The target is a PIN domain-containing protein from Mucilaginibacter.

Target sequence: MIFDTNILIYLSKYIINPQDIITTNSSISIVTKIEALGFGFKDPEEHSLLSAICNELKIISLSDHIAEETIRLRTKYKIKLPDAIIYATSVVEGLPLLTNNIADFKQLDGKVKLINPFST

Starting minibinder sequence: QRLRFSNMSPAFRRKFRELERLLRRIESGRLGKAAEEGAMRELREGILELIRMVRQDEETIIYPRIIRRILRESSSLGALRAAFRFFAHVNQ

In silico complex, binder last:
């Protein structure tokens, strides 16, 4: 399962229990790690936790195949680059995408199972 | 499946409460420097002991790795507090 950036933030803020969603098969795009850790944090404890979460997940690099899929999505849909990369990663890996923002991804080509952790 | 504090052994629950009290003592600011350093080492070792007591299927459950990484990367009070709070959150 691939996590979006908001899911990582919710984990670091104790909004979601990691036991419910994090396994050895949990993955993120490298772009998600960059987005999550690339902000200036006021709380070093939150940053330390988020960094530890990101670095224990499987990190999926931006391969040529994912880049081609990202380009395809961006030629057909009005979608921001980070979101396009994350969705394309889910397409190429054949994995569901865990996100609380179903609406932003449901408008795409329907190739990815979208899971909202708050709706179940 | 989800583990809860109530499903843990009495020894686990006693150890958890002991560490909770230890953290509160450190945070009170009433310890001298040497006593604080000793208490922080005890808290670190106690958190690692609690993880060993859980005995999860570590092939599918990775939160112990996350806690171990926090503790490996820093010995600060902030890191100890983050590790303990995360462990507490996971097991509630």
């Amino acid at each position: 399962m691939i996590f979006d950036t908001n899911i990582l933030i919710y984990l670091s803020k104790y909004i979601i229990n990691p036991q419910d969603i994090i396994t050895t098969n949990s993955s993120i795009s490298i772009v998600t790690k960059i987005e999550a850790l690339g902000f200036g944090f006021k709380d070093p404890e939150e940053h330390s936790l988020l960094s530890a979460i990101c670095n224990e997940l499987k990190i999926i690099s931006l391969s040529d195949h994912i880049a081609e899929e990202t380009i395809r999505l961006r030629t057909k849909y009005k979608i921001k680059l980070p979101d396009a990369i994350i969705y394309a990663t889910s397409v190429v890996e054949g994995l569901p995408l865990l996100t609380n923002n179903i609406a932003d991804f449901k408008q795409l080509d329907g190739k990815v199972k979208l899971i909202n952790p708050f709706s179940t | 499946q989800r583990l809860r504090f109530s499903n843990m052994s009495p020894a686990f629950r006693r150890k958890f409460r002991e560490l909770e009290r230890l953290l509160r003592r450190i945070e009170s600011g009433r310890l001298g420097k040497a006593a604080e350093e000793g208490a922080m080492r005890e808290l670190r070792e106690g958190i690692l002991e609690l993880i060993r007591m859980v005995r999860q299927d570590e092939e599918t459950i990775i939160y112990p790795r996350i806690i171990r990484r926090i503790l490996r990367e820093s010995s600060s009070l902030g890191a100890l507090r983050a590790a303990f709070r995360f462990f507490a959150h996971v097991n509630q």

All structures and binding effects described here are predicted by computation, and none has been measured in a laboratory.

## Variant 1: F86R

The binder's F86, in helix 4, rests against target Y14, P18 and L49, and F86R swaps its ring for a charged side chain. Predicted affinity decreases sharply, and no reliable bound arrangement emerges. The likely reason is that this largely nonpolar patch cannot compensate a charge for the water it loses on burial. The starting design remains the parent sequence, the best so far and the basis for the next edit.

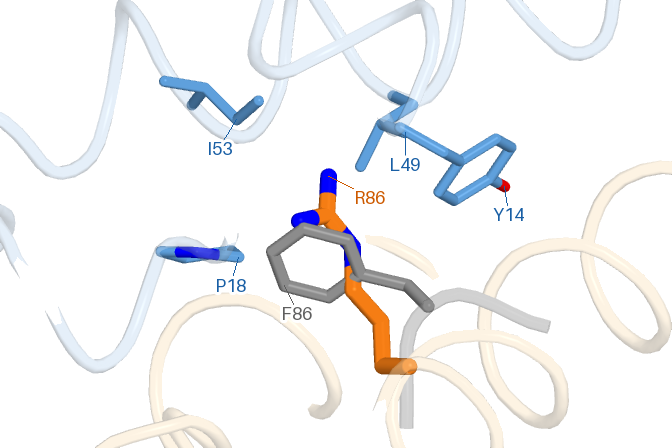
F86R overlaid on the earlier pose, with the old side chain gray, the new one orange, and target Y14, P18, L49 and I53 blue. Only one of the repeated predictions is pictured each time, with dashes for its possible hydrogen bonds; only those that persist from model to model count as bonds in the text.

## Variant 2: E59R and R85K

E59R reverses the charge of a binder loop residue whose backbone hydrogen-bonds to target T24. R85K changes a helix 4 residue that only grazes target Y14 and E45. The pair comes out ahead in the prediction and enters the parent sequence.

R59 now hydrogen-bonds to the backbone of target Q19 and D20, and K85 settles against Y14, although binder I62 loses contact with target E56. Arginine is a good donor to backbone carbonyls, but either edit could account for the gain.

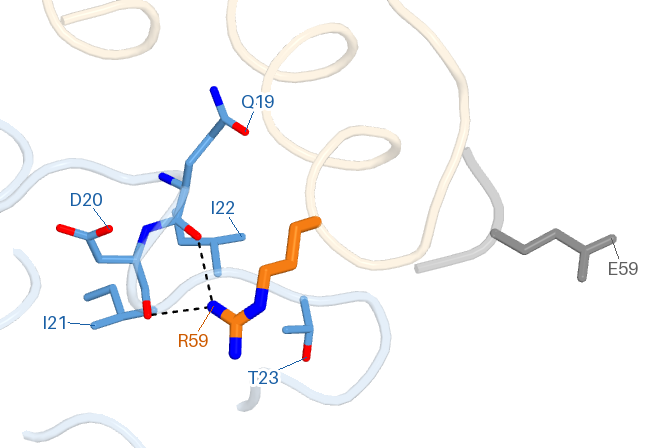
E59R near target Q19, D20, I21, I22 and T23, with the old binder overlaid on the new pose.

## Variant 3: I66L, R72K and F86Y

In binder helix 3, I66L reshapes a residue lying against target A52, I53 and E56, while R72K alters one that merely brushes E56. F86Y adds a hydroxyl to the ring facing target Y14, P18 and L49. This variant comes out far behind in the prediction and is dropped. With no dependable pose, the cause is uncertain: altered branching at 66 and a buried hydroxyl at 86 are both plausible.

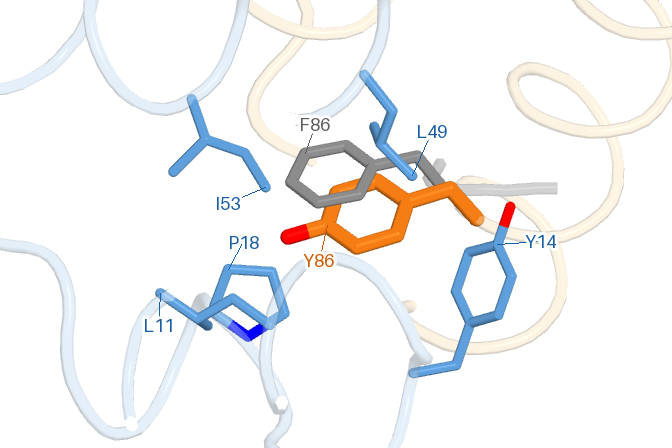
F86Y among target L11, Y14, P18, L49 and I53.

## Variant 4: I70P

I70P puts proline into binder helix 3, where isoleucine touches target L49 and A52. Predicted affinity decreases steeply, so I70 stays. The binder can no longer be placed with confidence. Proline lacks the amide hydrogen that a helix uses for bonding, so it probably distorts the helix as well as removing a hydrophobic contact.

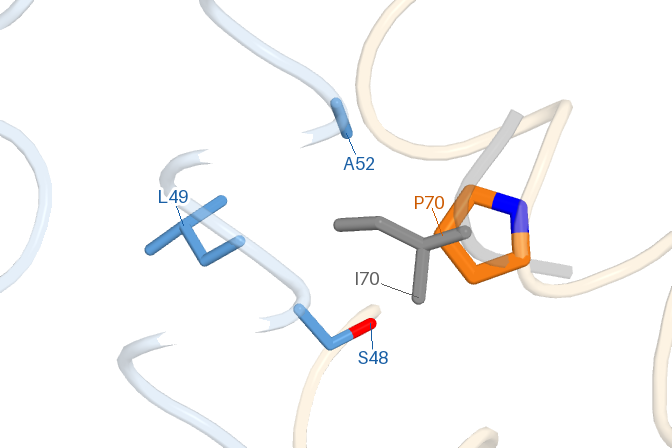
I70P beside target S48, L49 and A52.

## Variant 5: R72S and F86L

R72S shortens the binder residue that skims target E56, and F86L replaces the ring contacting target Y14, P18 and L49. The variant comes out behind in the prediction, and neither edit is kept.

S72 makes no lasting contact, while L86 holds on to Y14 and P18 but loses L49. Binder E58 gains a contact with target T23. Leucine may be too small to span the patch, though the serine could also contribute.

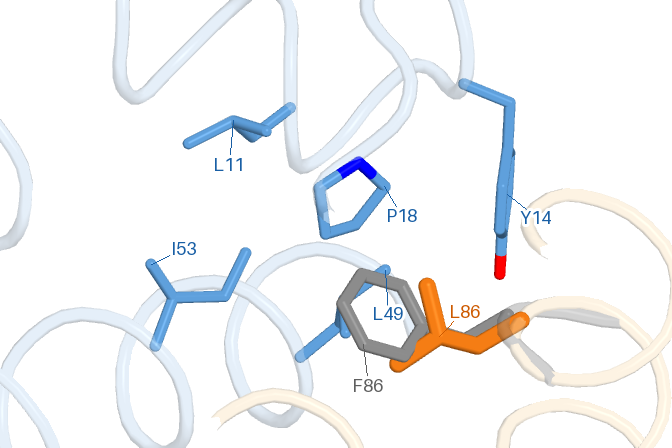
F86L with target L11, Y14, P18, L49 and I53.

## Variant 6: V90I

Binder V90, in helix 4, touches target P18 and Q19, and its backbone hydrogen-bonds to N17 and Q19. V90I lengthens it by one carbon. Predicted affinity increases, and the edit joins the parent sequence.

I90 retains only the P18 contact and the Q19 bond. Elsewhere, binder Y63 now lies against target P18 and bonds to its backbone, binder I62 trades target T24 for E56, and R59 loses both its hydrogen bonds. The benefit may therefore come from a shift in how the whole binder sits.

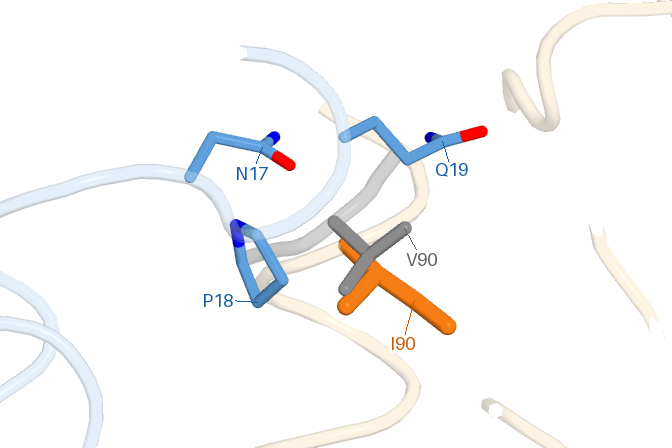
V90I next to target N17, P18 and Q19.

## Variant 7: R2Q and I66L

R2Q neutralizes a binder loop residue that touches target Q19 and forms a salt bridge with D20. I66L changes the side chain facing target A52, I53 and E56. There is a large decrease in predicted affinity, with no trustworthy pose, and the parent sequence stands. Both variants containing I66L fare badly, which casts suspicion on leucine, but losing the salt bridge could matter too.

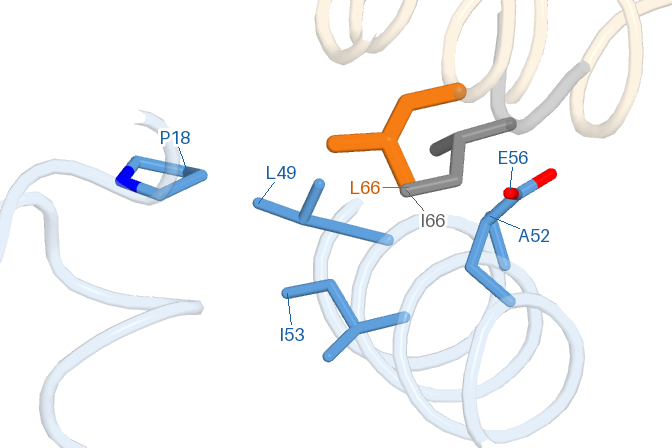
I66L amid target P18, L49, A52, I53 and E56.

## Variant 8: R2K and I90V

R2K keeps a positive charge on the binder beside target Q19 and D20, while I90V restores valine where isoleucine meets target P18 and Q19. Predicted affinity is essentially unchanged, so the parent sequence keeps R2 and I90.

K2 preserves the salt bridge, V90 recovers its earlier contacts, and binder F86 loses target Y14. Lysine appears to be a workable substitute. The contacts do not explain why undoing V90I carries no clear cost here.

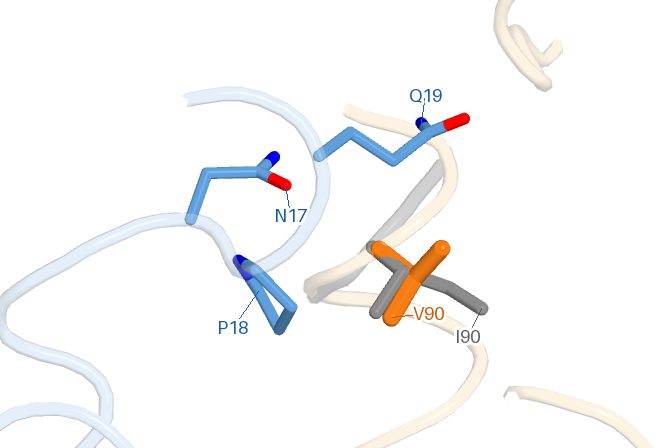
I90V alongside target N17, P18 and Q19.

## Variant 9: L3I, I66M and R69Q

L3I alters a binder loop residue that touches target Q19 and bonds to it through the backbone. In helix 3, I66M changes the contact with target A52, I53 and E56, and R69Q replaces an arginine that lies along A52, N55 and E56 and salt-bridges the last. Together they come out far behind in the prediction and are discarded. No convincing complex forms. The missing charge is one possible cause, but the three effects cannot be separated.

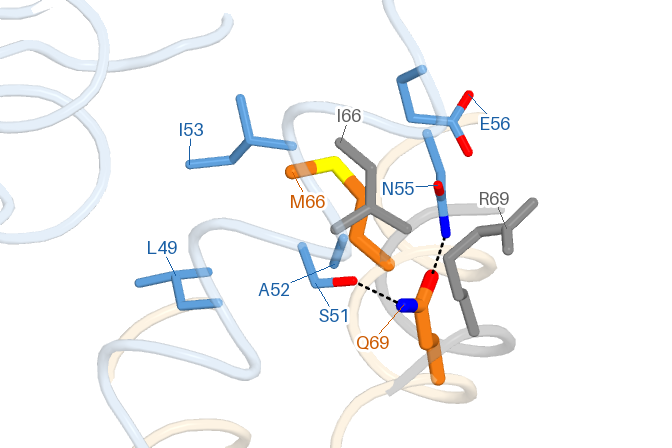
I66M and R69Q opposite target L49, S51, A52, I53, N55 and E56.

## Variant 10: R65N and F86M

R65N shortens a binder helix 3 residue resting on target E56, and F86M offers a flexible chain to target Y14, P18 and L49 in place of the ring. Predicted affinity decreases greatly, leaving the parent sequence as it is.

M86 reaches all three partners, but N65 hardly meets E56. Binder H89 loses its bond to the backbone of target I16, and I90 loses P18 and Q19, while binder R69 gains a bond to the backbone of target N55. The end of helix 4 seems to loosen, and either edit could be responsible.

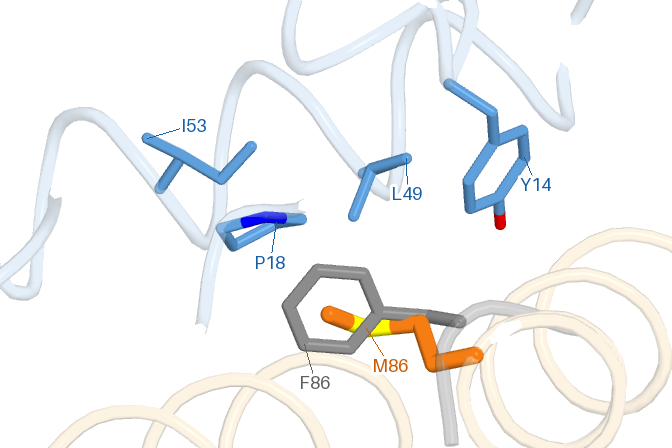
F86M facing target Y14, P18, L49 and I53.

## Variant 11: G78P, K85T and N91L

All three edits fall in binder helix 4. G78P replaces a glycine that scarcely reaches target E45, K85T shortens the residue against target Y14, and N91L changes one with no stable target contact. The prediction puts this variant ahead, and it becomes the parent sequence.

P78 nestles against target P44 and E45, T85 keeps Y14, and L91 still has no steady partner. Binder I70 adds target S48, while L3 stops packing against target Q19. Proline is often tolerated near the start of a helix and may add both rigidity and contact surface, but no single edit can be credited.

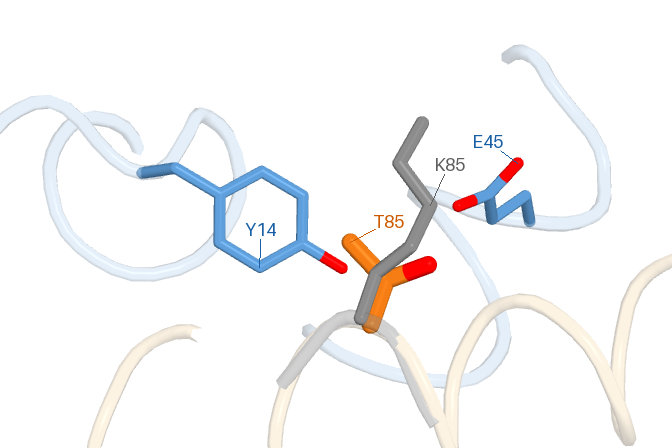
K85T near target Y14 and E45.

## Variant 12: R65Y and F86L

R65Y puts an aromatic ring where the binder's arginine meets target E56, and F86L removes the ring against target Y14, P18 and L49. The result comes out far behind in the prediction, lacks a reliable pose and is set aside. F86L is also present in the milder loss of variant 5, which hints that R65Y adds harm, although the parent sequences differ.

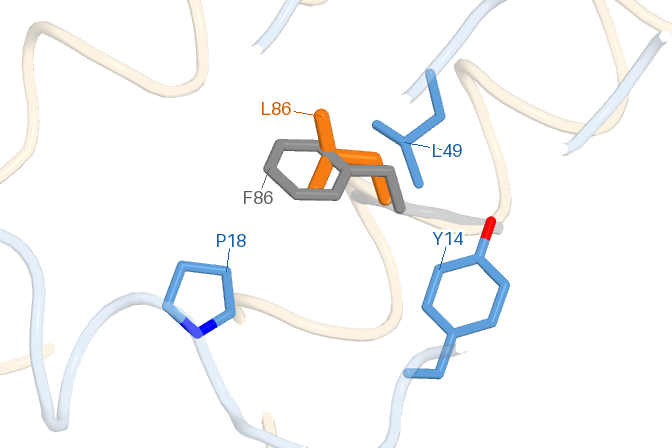
F86L overlaid on the earlier pose, with target Y14, P18 and L49.

## Variant 13: R65K, I66K and H89F

R65K changes the binder residue on target E56, and I66K the one on A52, I53 and E56. H89F replaces a helix 4 histidine that touches target Y14 and N17 and hydrogen-bonds with I16 and N17. Predicted affinity decreases heavily, and none of the edits is retained. The binding geometry is unresolved, but lysine at 66 probably buries a charge, and phenylalanine cannot make histidine's side-chain bond to the I16 backbone.

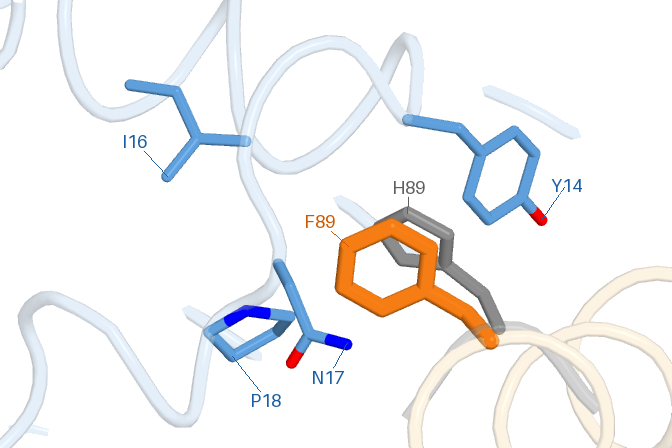
H89F overlaid on the earlier pose, beside target Y14, I16, N17 and P18.

## Variant 14: L3H, R69Q and H89L

L3H edits the binder residue whose backbone bonds to target Q19, R69Q the salt-bridge partner of target E56, and H89L the histidine at target Y14, I16 and N17. In the prediction this set comes out far behind, so the parent sequence holds. No clear pose is available to inspect, though removing polar interactions from both helices at once is a plausible cause.

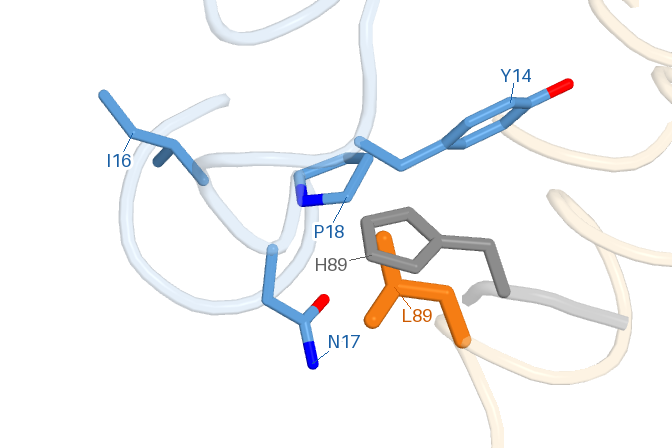
H89L with target Y14, I16, N17 and P18.

## Variant 15: R69V

R69V alone replaces the binder arginine that lies across target A52, N55 and E56 and pairs with the charge of E56. A large decrease in predicted affinity follows, and R69 stays. Valine still touches all three residues but forms no salt bridge. This suggests that packing is not enough here, although valine's weaker preference for helices may add to the loss.

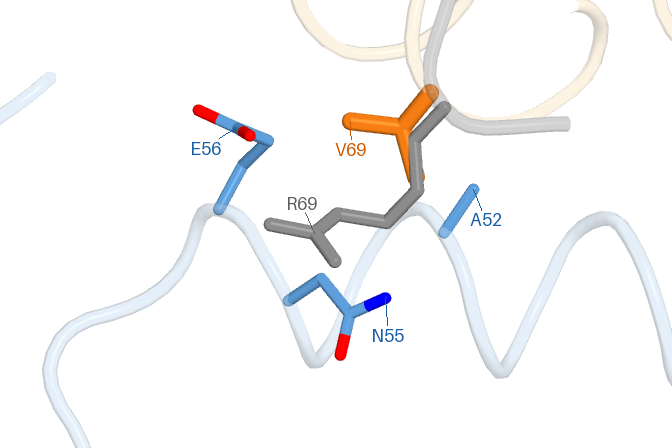
R69V against target A52, N55 and E56.

## Variant 16: Y63L

Y63L replaces a binder helix 3 tyrosine that sits against target P18 and Q19 and hydrogen-bonds to their backbone. The variant comes out about level in the prediction, and the parent sequence keeps Y63.

L63 touches target P18, Q19 and I22. Binder L3, I62 and H89 also gain packing with target Q19, T23 and I16, respectively, which may offset the lost hydrogen bonds.

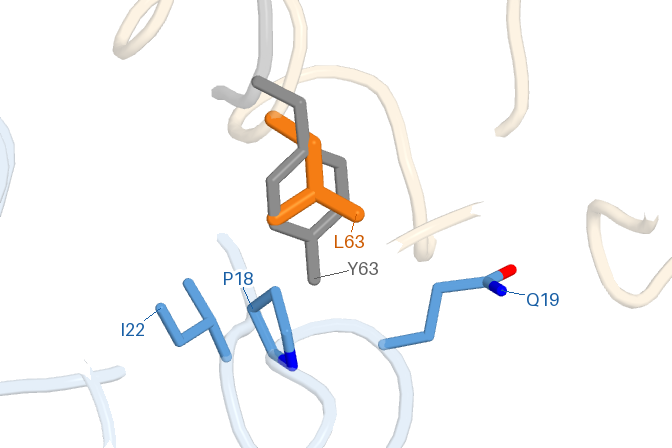
Y63L near target P18, Q19 and I22.

## Variant 17: I66Y and H89W

I66Y enlarges the binder residue against target A52, I53 and E56, and H89W enlarges the one at target Y14, I16 and N17. Predicted affinity decreases markedly, and both edits are rejected. The binder finds no well-defined position, perhaps because one or both rings crowd the interface.

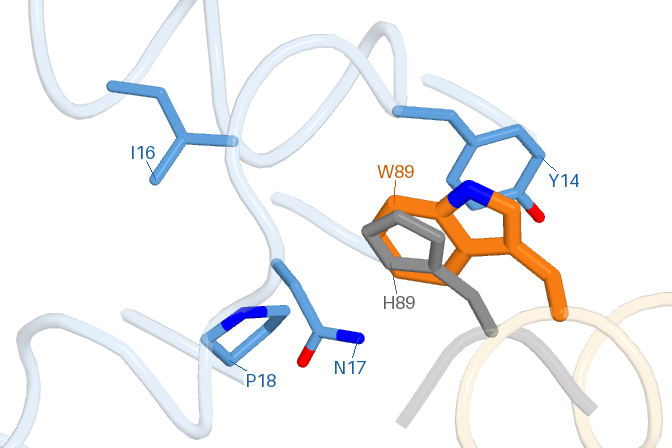
H89W beside target Y14, I16, N17 and P18.

## The final design and what the target favors

The best design is variant 11, which carries E59R, G78P, R85T (by way of lysine), V90I and N91L. It comes out far ahead of the starting design in the prediction, with a confidently modelled interface.

Final sequence: QRLRFSNMSPAFRRKFRELERLLRRIESGRLGKAAEEGAMRELREGILELIRMVRQDERTIIYPRIIRRILRESSSLPALRAAFTFFAHILQ

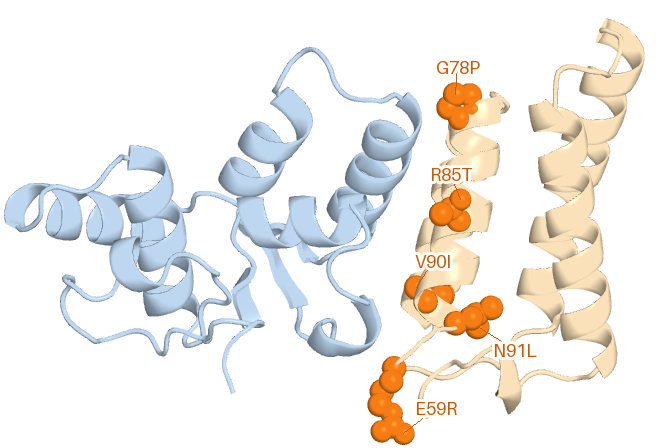
The whole final complex, with the target pale blue, the binder pale orange, and side chains that differ from the start as orange spheres.

The predictions favor a hydrophobic center, with binder F86 spanning target Y14, P18 and L49, and binder I66 and I70 lying along the target helix around L49, A52 and I53. Around it they favor positive side chains facing target acids. The clearest case is R69 at E56, while R81 pairs with E45, and either arginine or lysine at 2 pairs with D20.

Along target I16 to Q19, the best model uses hydrogen bonds from binder H89 and a branched nonpolar residue at 90, with tyrosine or leucine serving similarly at 63. P78, T85 and L91 are favored as a group.

The predictions argue against arginine at 86, proline at 70 and valine at 69. Every variant that changes R65, I66 or H89 also falls far behind, so these are sensible residues to keep, although each is only ever edited together with others.